The starting design is a 94-residue minibinder that lays its third and fourth helices against the mostly helical C-terminal end of its target, a Rap1a immunity protein domain-containing protein from Methylobacteriaceae.

Target sequence: MMKPTAALLFLGLAVPAQAQVTKIVGIGASPCSRFNQDIGEAPAKERDYLAWAQGFMSGALIRAPEGVDGGLDLTPSSMPLNAQADFLRSFCTKRPDLDFMDAVHALYRHLRTLQTL

Starting binder sequence: MSKEELELLKKNREEVKDLPDKDIVYKFFDLAEKYGIEMKYLGIIYKAYKKAKETGNEKILKNALEVARDMAGIEEDDPEYEKDVADILDKFRQ

Modelled complex:
Amino acid sequence: MMKPTAALLFLGLAVPAQAQVTKIVGIGASPCSRFNQDIGEAPAKERDYLAWAQGFMSGALIRAPEGVDGGLDLTPSSMPLNAQADFLRSFCTKRPDLDFMDAVHALYRHLRTLQTL
Amino acid sequence: MSKEELELLKKNREEVKDLPDKDIVYKFFDLAEKYGIEMKYLGIIYKAYKKAKETGNEKILKNALEVARDMAGIEEDDPEYEKDVADILDKFRQ
Repeated sequence: MMKPTAALLFLGLAVPAQAQVTKIVGIGASPCSRFNQDIGEAPAKERDYLAWAQGFMSGALIRAPEGVDGGLDLTPSSMPLNAQADFLRSFCTKRPDLDFMDAVHALYRHLRTLQTL
Repeated sequence: MSKEELELLKKNREEVKDLPDKDIVYKFFDLAEKYGIEMKYLGIIYKAYKKAKETGNEKILKNALEVARDMAGIEEDDPEYEKDVADILDKFRQ
């Protein structure tokens, strides 16, 4: 059974049982292993990944059903961009087999959790 | 989990032994030791527990446990982790 990680953020594009997969595009479609290699070789590349992450989360917020994640702050003072970068690096270190988008999804859930505290 | 973090967990268990909610806090420490959950996510679990208790909304605690799962590198549907989370939520409801 494949994890529908990528498809969970595209509401209304339900994967029919079995073979349909939603393709994510851009640098965030890279495996975490690629992200790890890229920032190890050229740390400045992290900005491209962070920009993609912000765009992805902004898109998820815009598409959220009314009343879901309303008012969620994607740049809270409790988790500034450098802390978000640390989060993404930590996720991809633990799971180089997953995609960078999976790390961004985890970050989005983390931001939701922090706002409720 | 580093040797230093394990010693801190041991010290923290002793410090909470007289608290009225010590039993659920011990489950958080057990979870962190078992799965190698970093101390910062253990701290978030504790804060989420306090907020869930204050508001009556256990989803706050559940969400924090799921983030800790992710950051420990554990699969989303890992049955052992799901069982341990269920035990925590059962204790929370008591």

All structures and binding effects described here are computed predictions, and none has been measured in a laboratory.

On helix 4, the binder's Val67 rests against target Phe87, Arg109 and His110, and its Met71 covers target Phe87, Ser90 and Phe91. Binder Asp70 and Glu75 form salt bridges with target Arg109 and Arg95, respectively. From helix 3, Tyr41 meets target Phe87 and His110, while binder Lys47, Lys51 and Ile60 gather around the target's tail, Thr116 and Leu117. This is the first baseline, and any design that improves on the baseline replaces it.

The first design changes binder asparagine 63 to methionine, and the predicted interaction gains strength over the baseline. Asn63, on helix 4, only grazes target Thr113, whereas Met63 lies against both Arg112 and Thr113. A long, flexible, nonpolar side chain probably suits the carbon-rich parts of these polar residues. Met63 is carried forward.

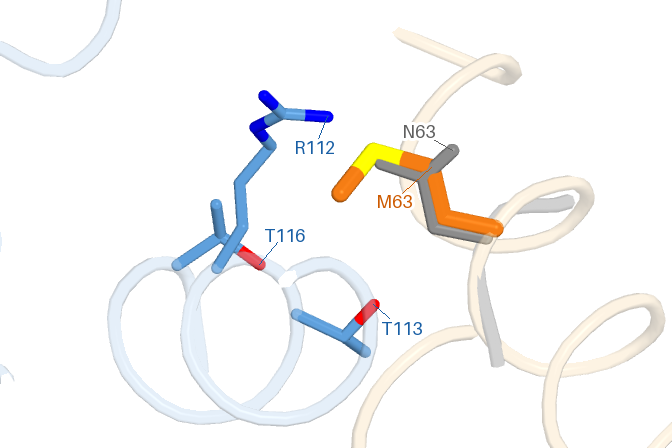
Asparagine 63 (gray) to methionine (orange), with target Arg112, Thr113 and Thr116 in blue. Throughout, dashed lines are the polar contacts of just the one model drawn; the description keeps to bonds found in a majority of the models.

If isoleucine 44 to leucine and valine 67 to serine are applied together, binding is expected to go up. Ser67 replaces valine's packing against target His110 with hydrogen bonds to His110 and Thr113, and the backbone of binder Met63 also bonds to that threonine. On helix 3, Leu44 trades firm contact with target Leu114 for light contact across the surrounding patch. The polar contacts may outweigh packing lost at binder Lys51 and Asp70, though neither substitution can be credited alone. Both join the baseline.

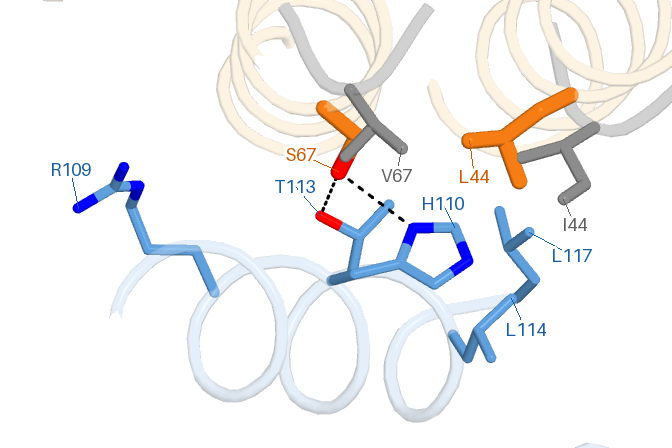
Isoleucine 44 to leucine and valine 67 to serine, with target Arg109, His110, Thr113, Leu114 and Leu117.

According to the model, leucine 44 to glutamine with isoleucine 74 to tryptophan likely diminishes binding greatly. Gln44 brings a polar amide near target Leu114 and Leu117, plausibly a poor match, and Trp74, in a loop, merely brushes target Arg95 as isoleucine does. Binder Ser67 loses its bond to target Thr113, and binder Lys51 and Met71 lose packing. The baseline stands.

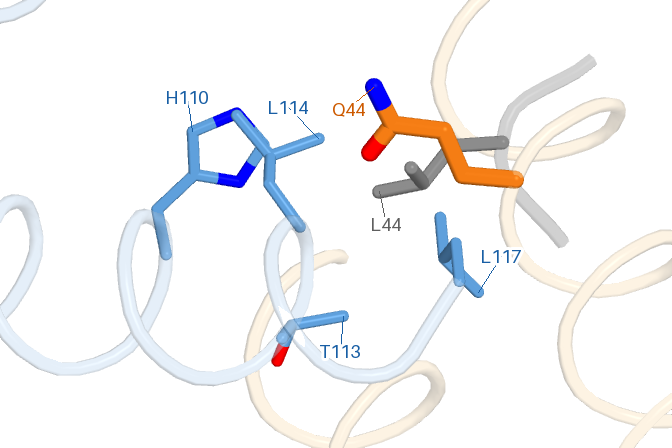
Leucine 44 to glutamine, with target His110, Thr113, Leu114 and Leu117.

Following glycine 43 to glutamate and tyrosine 46 to isoleucine, computed affinity increases relative to the baseline. Neither helix 3 position has a lasting contact with the target before or after, so contacts do not explain the gain. Replacing a flexible glycine often steadies a helix, which is one possible reason. Both substitutions are kept.

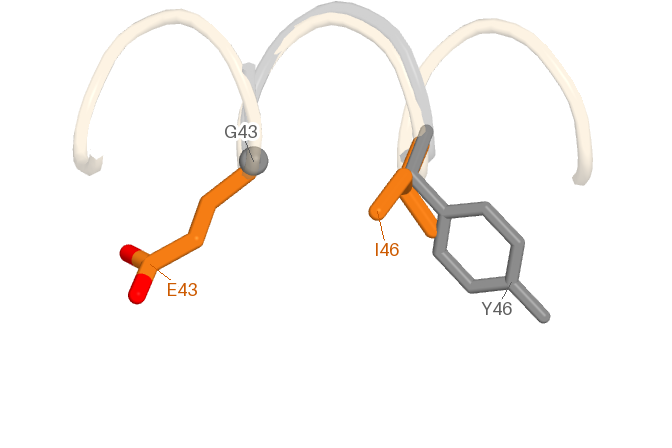
Glycine 43 to glutamate and tyrosine 46 to isoleucine, with no target residue near enough to draw.

With alanine 72 to glutamine and isoleucine 74 to glutamine, the modelled grip on the target loosens sharply. The glutamines only skim target Lys94 and Arg95, like the residues they replace. The backbone of binder Gly73 gains a hydrogen bond to target Arg95, but binder Ser67 loses its bond to target His110, suggesting that helix 4 sits differently. Neither substitution is retained.

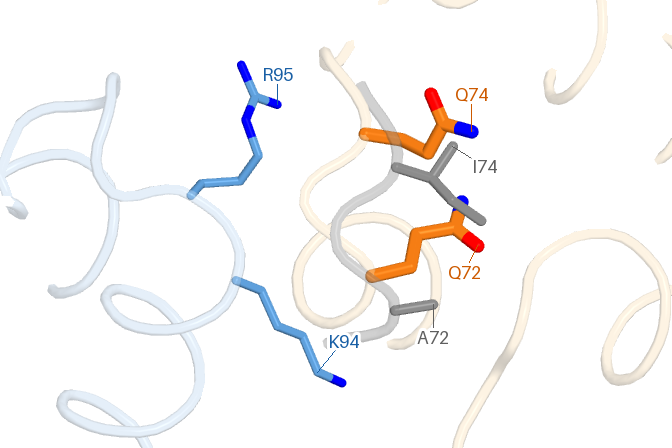
Alanine 72 to glutamine and isoleucine 74 to glutamine, with target Lys94 and Arg95.

With tyrosine 41 to leucine and isoleucine 60 to asparagine in place, predicted binding falls steeply. Asn60 hydrogen-bonds to target Thr116 and reaches Leu117, which looks useful. However, Leu41 hardly reaches target His110, where the tyrosine ring rests, and binder Met71 comes off target Phe91. The new bond at the tail may not repay the packing lost on these rings, and the design is dropped.

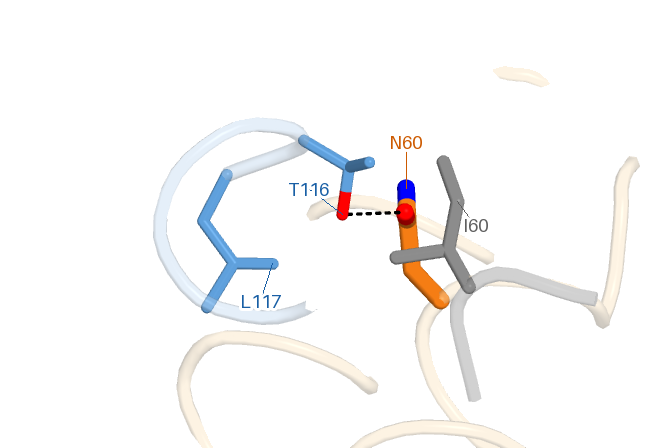
Isoleucine 60 to asparagine, with target Thr116 and Leu117.

Combining tyrosine 41 to glycine with alanine 48 to leucine gives a computed interaction that loses strength against the baseline. Leu48 extends from helix 3 onto target Thr116 and Leu117, but Gly41 has no side chain to offer target His110, and binder Met71 leaves target Phe87 and Ser90. Again, added contact at the tail seems not to cover losses elsewhere, and the baseline remains.

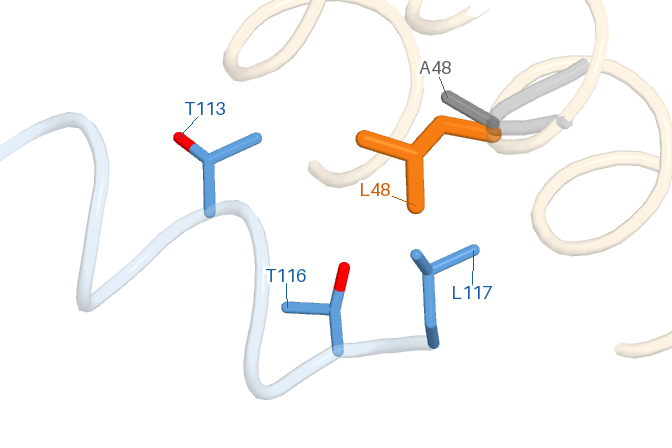
Alanine 48 to leucine, with target Thr113, Thr116 and Leu117.

If leucine 44 to arginine and glutamate 75 to lysine are applied, binding is predicted to go far down. The binder cannot be placed reliably, so only the old contacts offer clues. Leu44 sits near target Leu114 and Leu117, an unpromising place for a charge, and Lys75 could turn the salt bridge with target Arg95 into repulsion. Both are discarded.

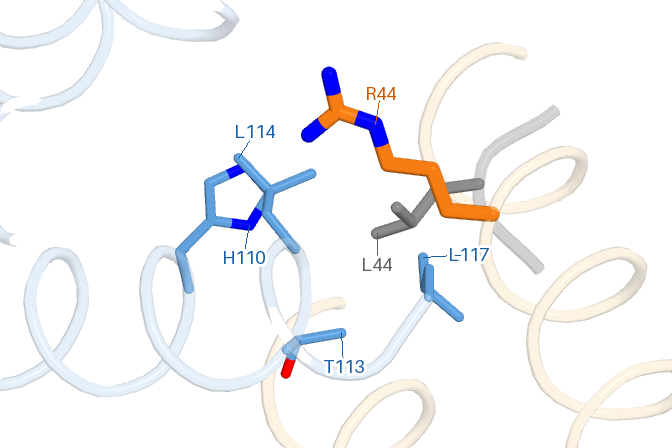
Leucine 44 to arginine, with target His110, Thr113, Leu114 and Leu117.

The model indicates that lysine 47 to glutamine with alanine 64 to threonine likely weakens binding a great deal. Gln47, like lysine, only brushes target Leu117. Thr64 presses on target Thr113, while binder Met63 loses its packing and Ser67 its hydrogen bond with that same residue. The branched side chain may be crowding out its helix 4 neighbours. The baseline is unchanged.

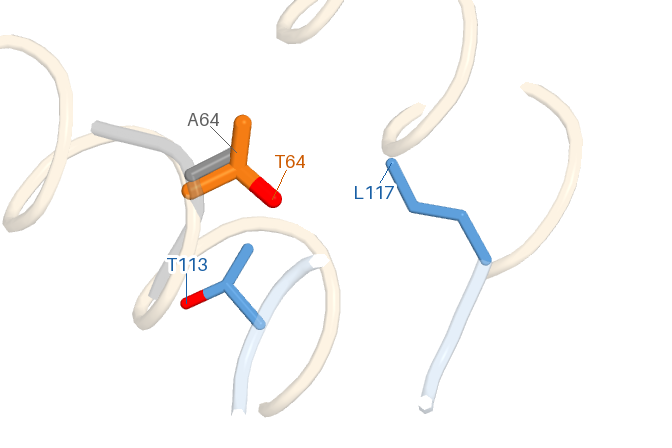
Alanine 64 to threonine, with target Thr113 and Leu117.

After isoleucine 60 to lysine and alanine 72 to leucine, predicted affinity decreases markedly. No dependable arrangement of the complex emerges. Lysine puts a charge where Ile60 leans on target Thr116, and leucine adds bulk near target Lys94. Either could be responsible, and neither is kept.

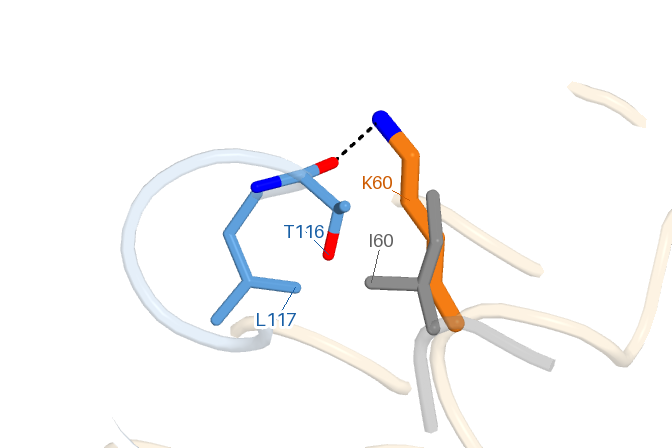
Isoleucine 60 to lysine, with target Thr116 and Leu117.

Changing serine 67 to threonine leaves the modelled grip about as tight as before. Thr67 packs against target His110 in place of serine's hydrogen bonds to His110 and Thr113. Nearby, binder Leu44 and Asp70 gain packing while Tyr41 and Met63 lose some. The exchanges appear to balance, which suggests that the serine's bonds are replaceable. Ser67 stays in the baseline.

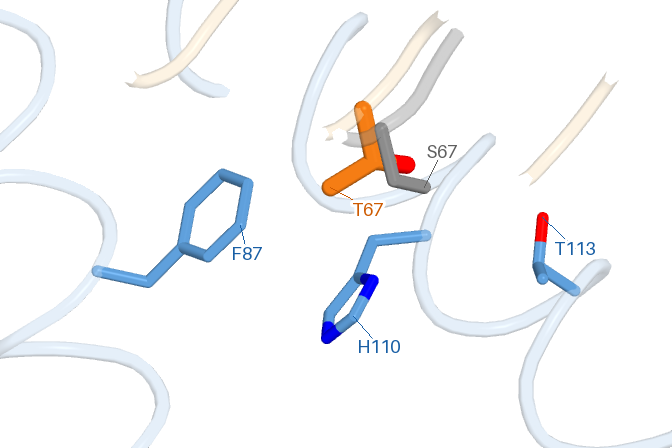
Serine 67 to threonine, with target Phe87, His110 and Thr113.

With isoleucine 60 to histidine and aspartate 70 to glutamine in place, computed binding falls a long way. The new complex is too uncertain to read contacts from. In the baseline, Asp70 touches target Ala106 and pairs with Arg109, a salt bridge that neutral glutamine cannot make. Histidine may also fit target Thr116 less well than isoleucine. The design is set aside.

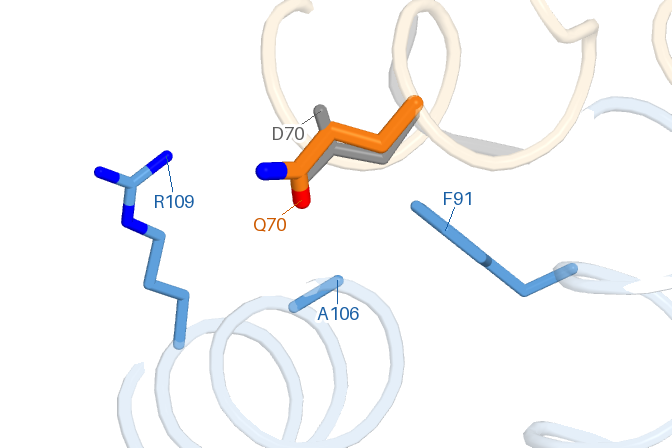
Aspartate 70 to glutamine, with target Phe91, Ala106 and Arg109.

In the design with alanine 64 to histidine and alanine 72 to tyrosine, the predicted interaction loses much of its strength. Both alanines make only glancing contact, whereas His64 hydrogen-bonds to target Thr116 and the Thr113 backbone, and Tyr72 lies along target Lys94. Yet binder Met63 loses its hold on target Thr113, and binder Ser67 its bond to target His110. Larger side chains can evidently add contacts while displacing others, and neither is adopted.

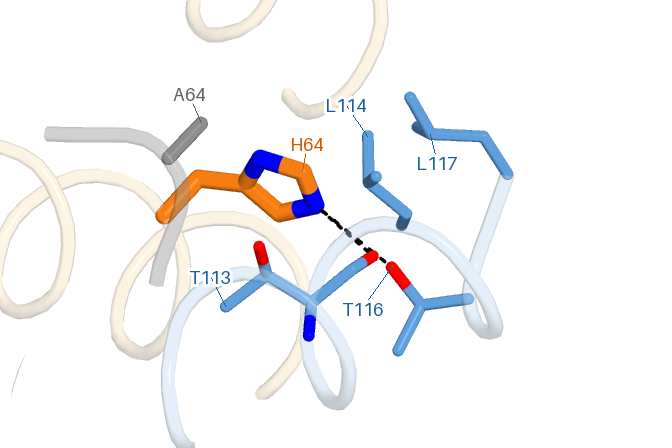
Alanine 64 to histidine, with target Thr113, Leu114, Thr116 and Leu117.

If lysine 51 to aspartate is applied alone, binding is expected to go down sharply. Both side chains rest on target Leu117, so the contacts leave the loss unexplained. Since Leu117 ends the modelled chain, its terminal carboxylate might favor a positive neighbour and repel a negative one. Lys51 is retained.

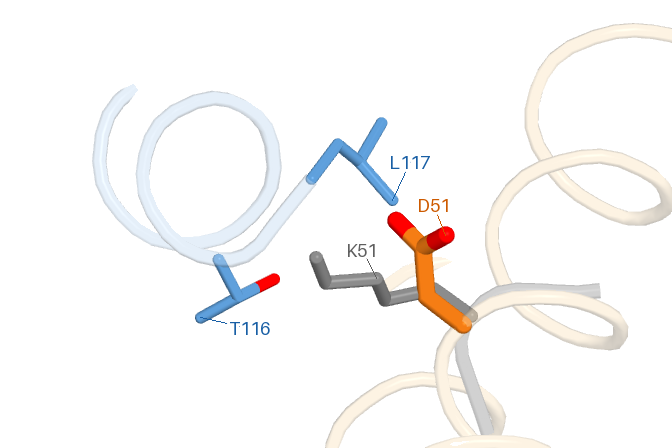
Lysine 51 to aspartate, with target Thr116 and Leu117.

By the model's account, glutamate 38 to phenylalanine with methionine 63 to leucine likely diminishes binding. In the baseline, loop residue Glu38 forms a salt bridge with target Lys94, while Phe38 finds no regular partner. Leu63 keeps methionine's contacts with target Arg112 and Thr113 but misses Thr116. Lost charge, shorter reach or both may be the cause, and the baseline holds.

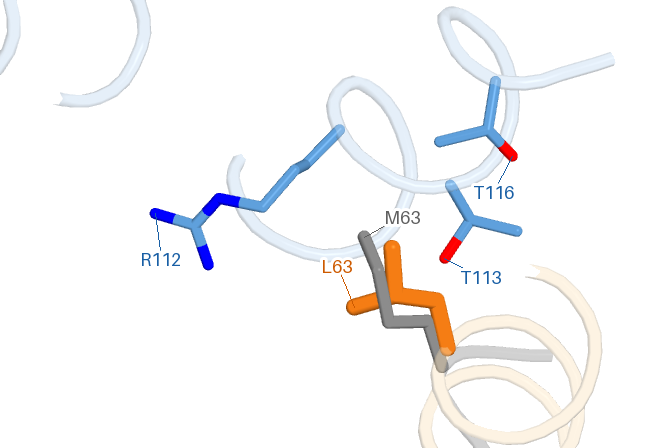
Methionine 63 to leucine, with target Arg112, Thr113 and Thr116.

Following leucine 44 to arginine and aspartate 70 to glutamate, modelled affinity decreases greatly. The binder's position is unresolved, as in the earlier design containing Arg44, which casts suspicion on a charge beside the target's leucines. Glutamate preserves the negative charge that pairs with target Arg109, but the effect of its extra length cannot be separated out. Neither goes forward.

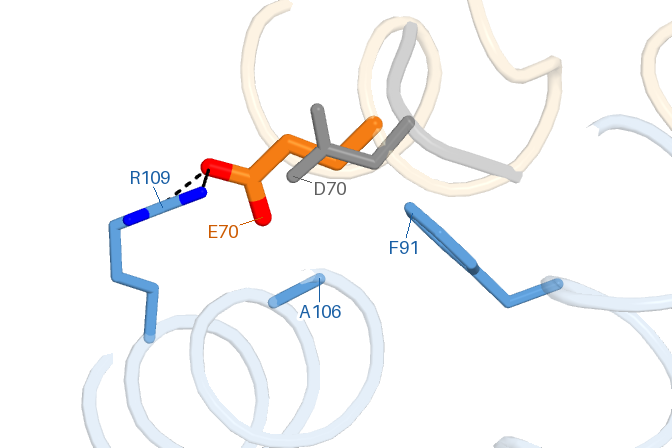
Aspartate 70 to glutamate, with target Phe91, Ala106 and Arg109.

With glutamate 38 to tyrosine and lysine 51 to leucine, the predicted grip loosens severely. There is no trustworthy structure to inspect, but the pair removes both the charge that meets target Lys94 and the charge beside target Leu117. Uncharged replacements may serve these sites poorly, and the baseline keeps its residues.

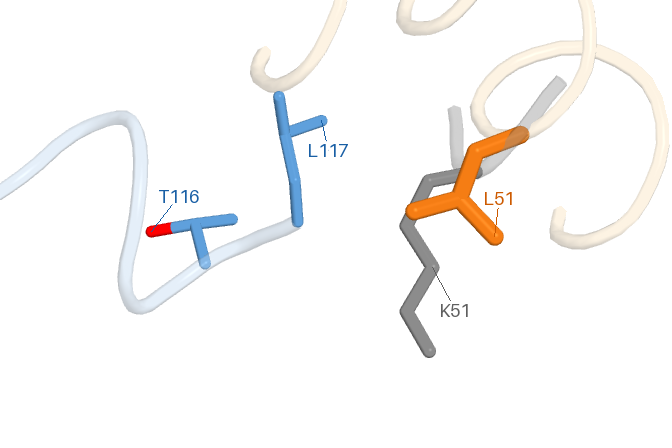
Lysine 51 to leucine, with target Thr116 and Leu117.

With alanine 72 to glutamate in place, computed binding falls heavily. Glu72 turns a faint contact with target Lys94 into a salt bridge, but binder Met71 loses its packing on target Phe91. Every larger residue tried at position 72 appears in a much poorer design, so a small side chain may help this end of helix 4 settle. Ala72 stays.

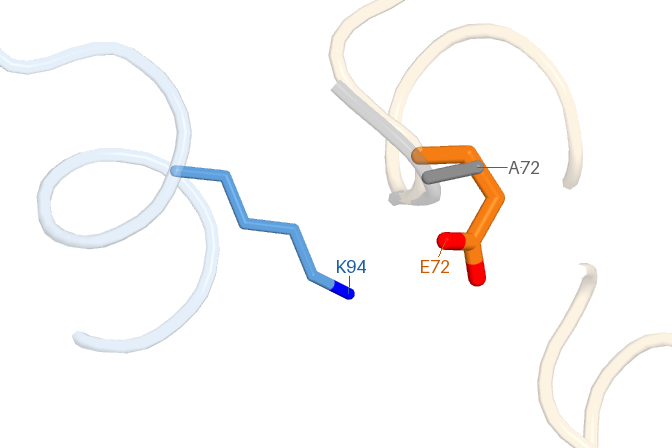
Alanine 72 to glutamate, with target Lys94.

With leucine 65 to phenylalanine, the predicted interaction keeps roughly the strength of the baseline. This helix 4 position makes no sustained contact with the target in either form. Binder Asp70 gains packing on target Phe91 while binder Ser67 loses its bond to target Thr113, changes that may cancel. Leu65 remains.

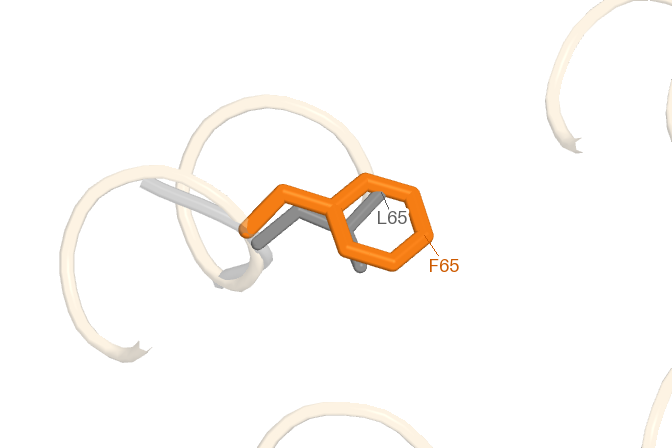
Leucine 65 to phenylalanine, with no target residue near enough to draw.

The best design overall carries asparagine 63 to methionine, isoleucine 44 to leucine, valine 67 to serine, glycine 43 to glutamate and tyrosine 46 to isoleucine. It is predicted to bind far better than the starting design, and its interface is modelled with confidence.

Final binder sequence: MSKEELELLKKNREEVKDLPDKDIVYKFFDLAEKYGIEMKYLELIIKAYKKAKETGNEKILKMALESARDMAGIEEDDPEYEKDVADILDKFRQ

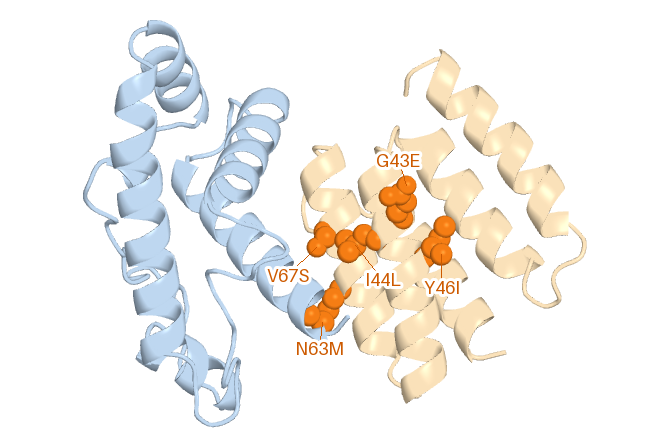
The whole final complex, with the target pale blue, the binder pale orange and the side chains that differ from the start as orange spheres.

Against this target, the predictions favor an interface centred on binder helix 4. They favor a long nonpolar methionine at 63 across target Arg112, Thr113 and Thr116, and a small hydroxyl residue, serine or threonine, at 67 beside target His110. The best design also keeps Met71 on target Phe87 and Phe91, Tyr41 on target His110, Ile60 on target Thr116, and a nonpolar Leu44 near the target's leucines. Around that core, binder Glu38, Asp70 and Glu75 answer target Lys94, Arg109 and Arg95, and binder Lys51 is preferred to aspartate beside target Leu117. Glu43 and Ile46 help as a pair without steady target contact.

The predictions disfavor enlarging binder Ala64 or Ala72, putting polar or charged residues at 44 or 60, removing the ring at 41, and neutralizing or reversing the charges around the core. Most of these warnings rest on paired substitutions, with only aspartate at 51 and glutamate at 72 tested alone. Throughout, a new hydrogen bond or salt bridge is no guarantee of better predicted binding, particularly when established packing is lost along the way.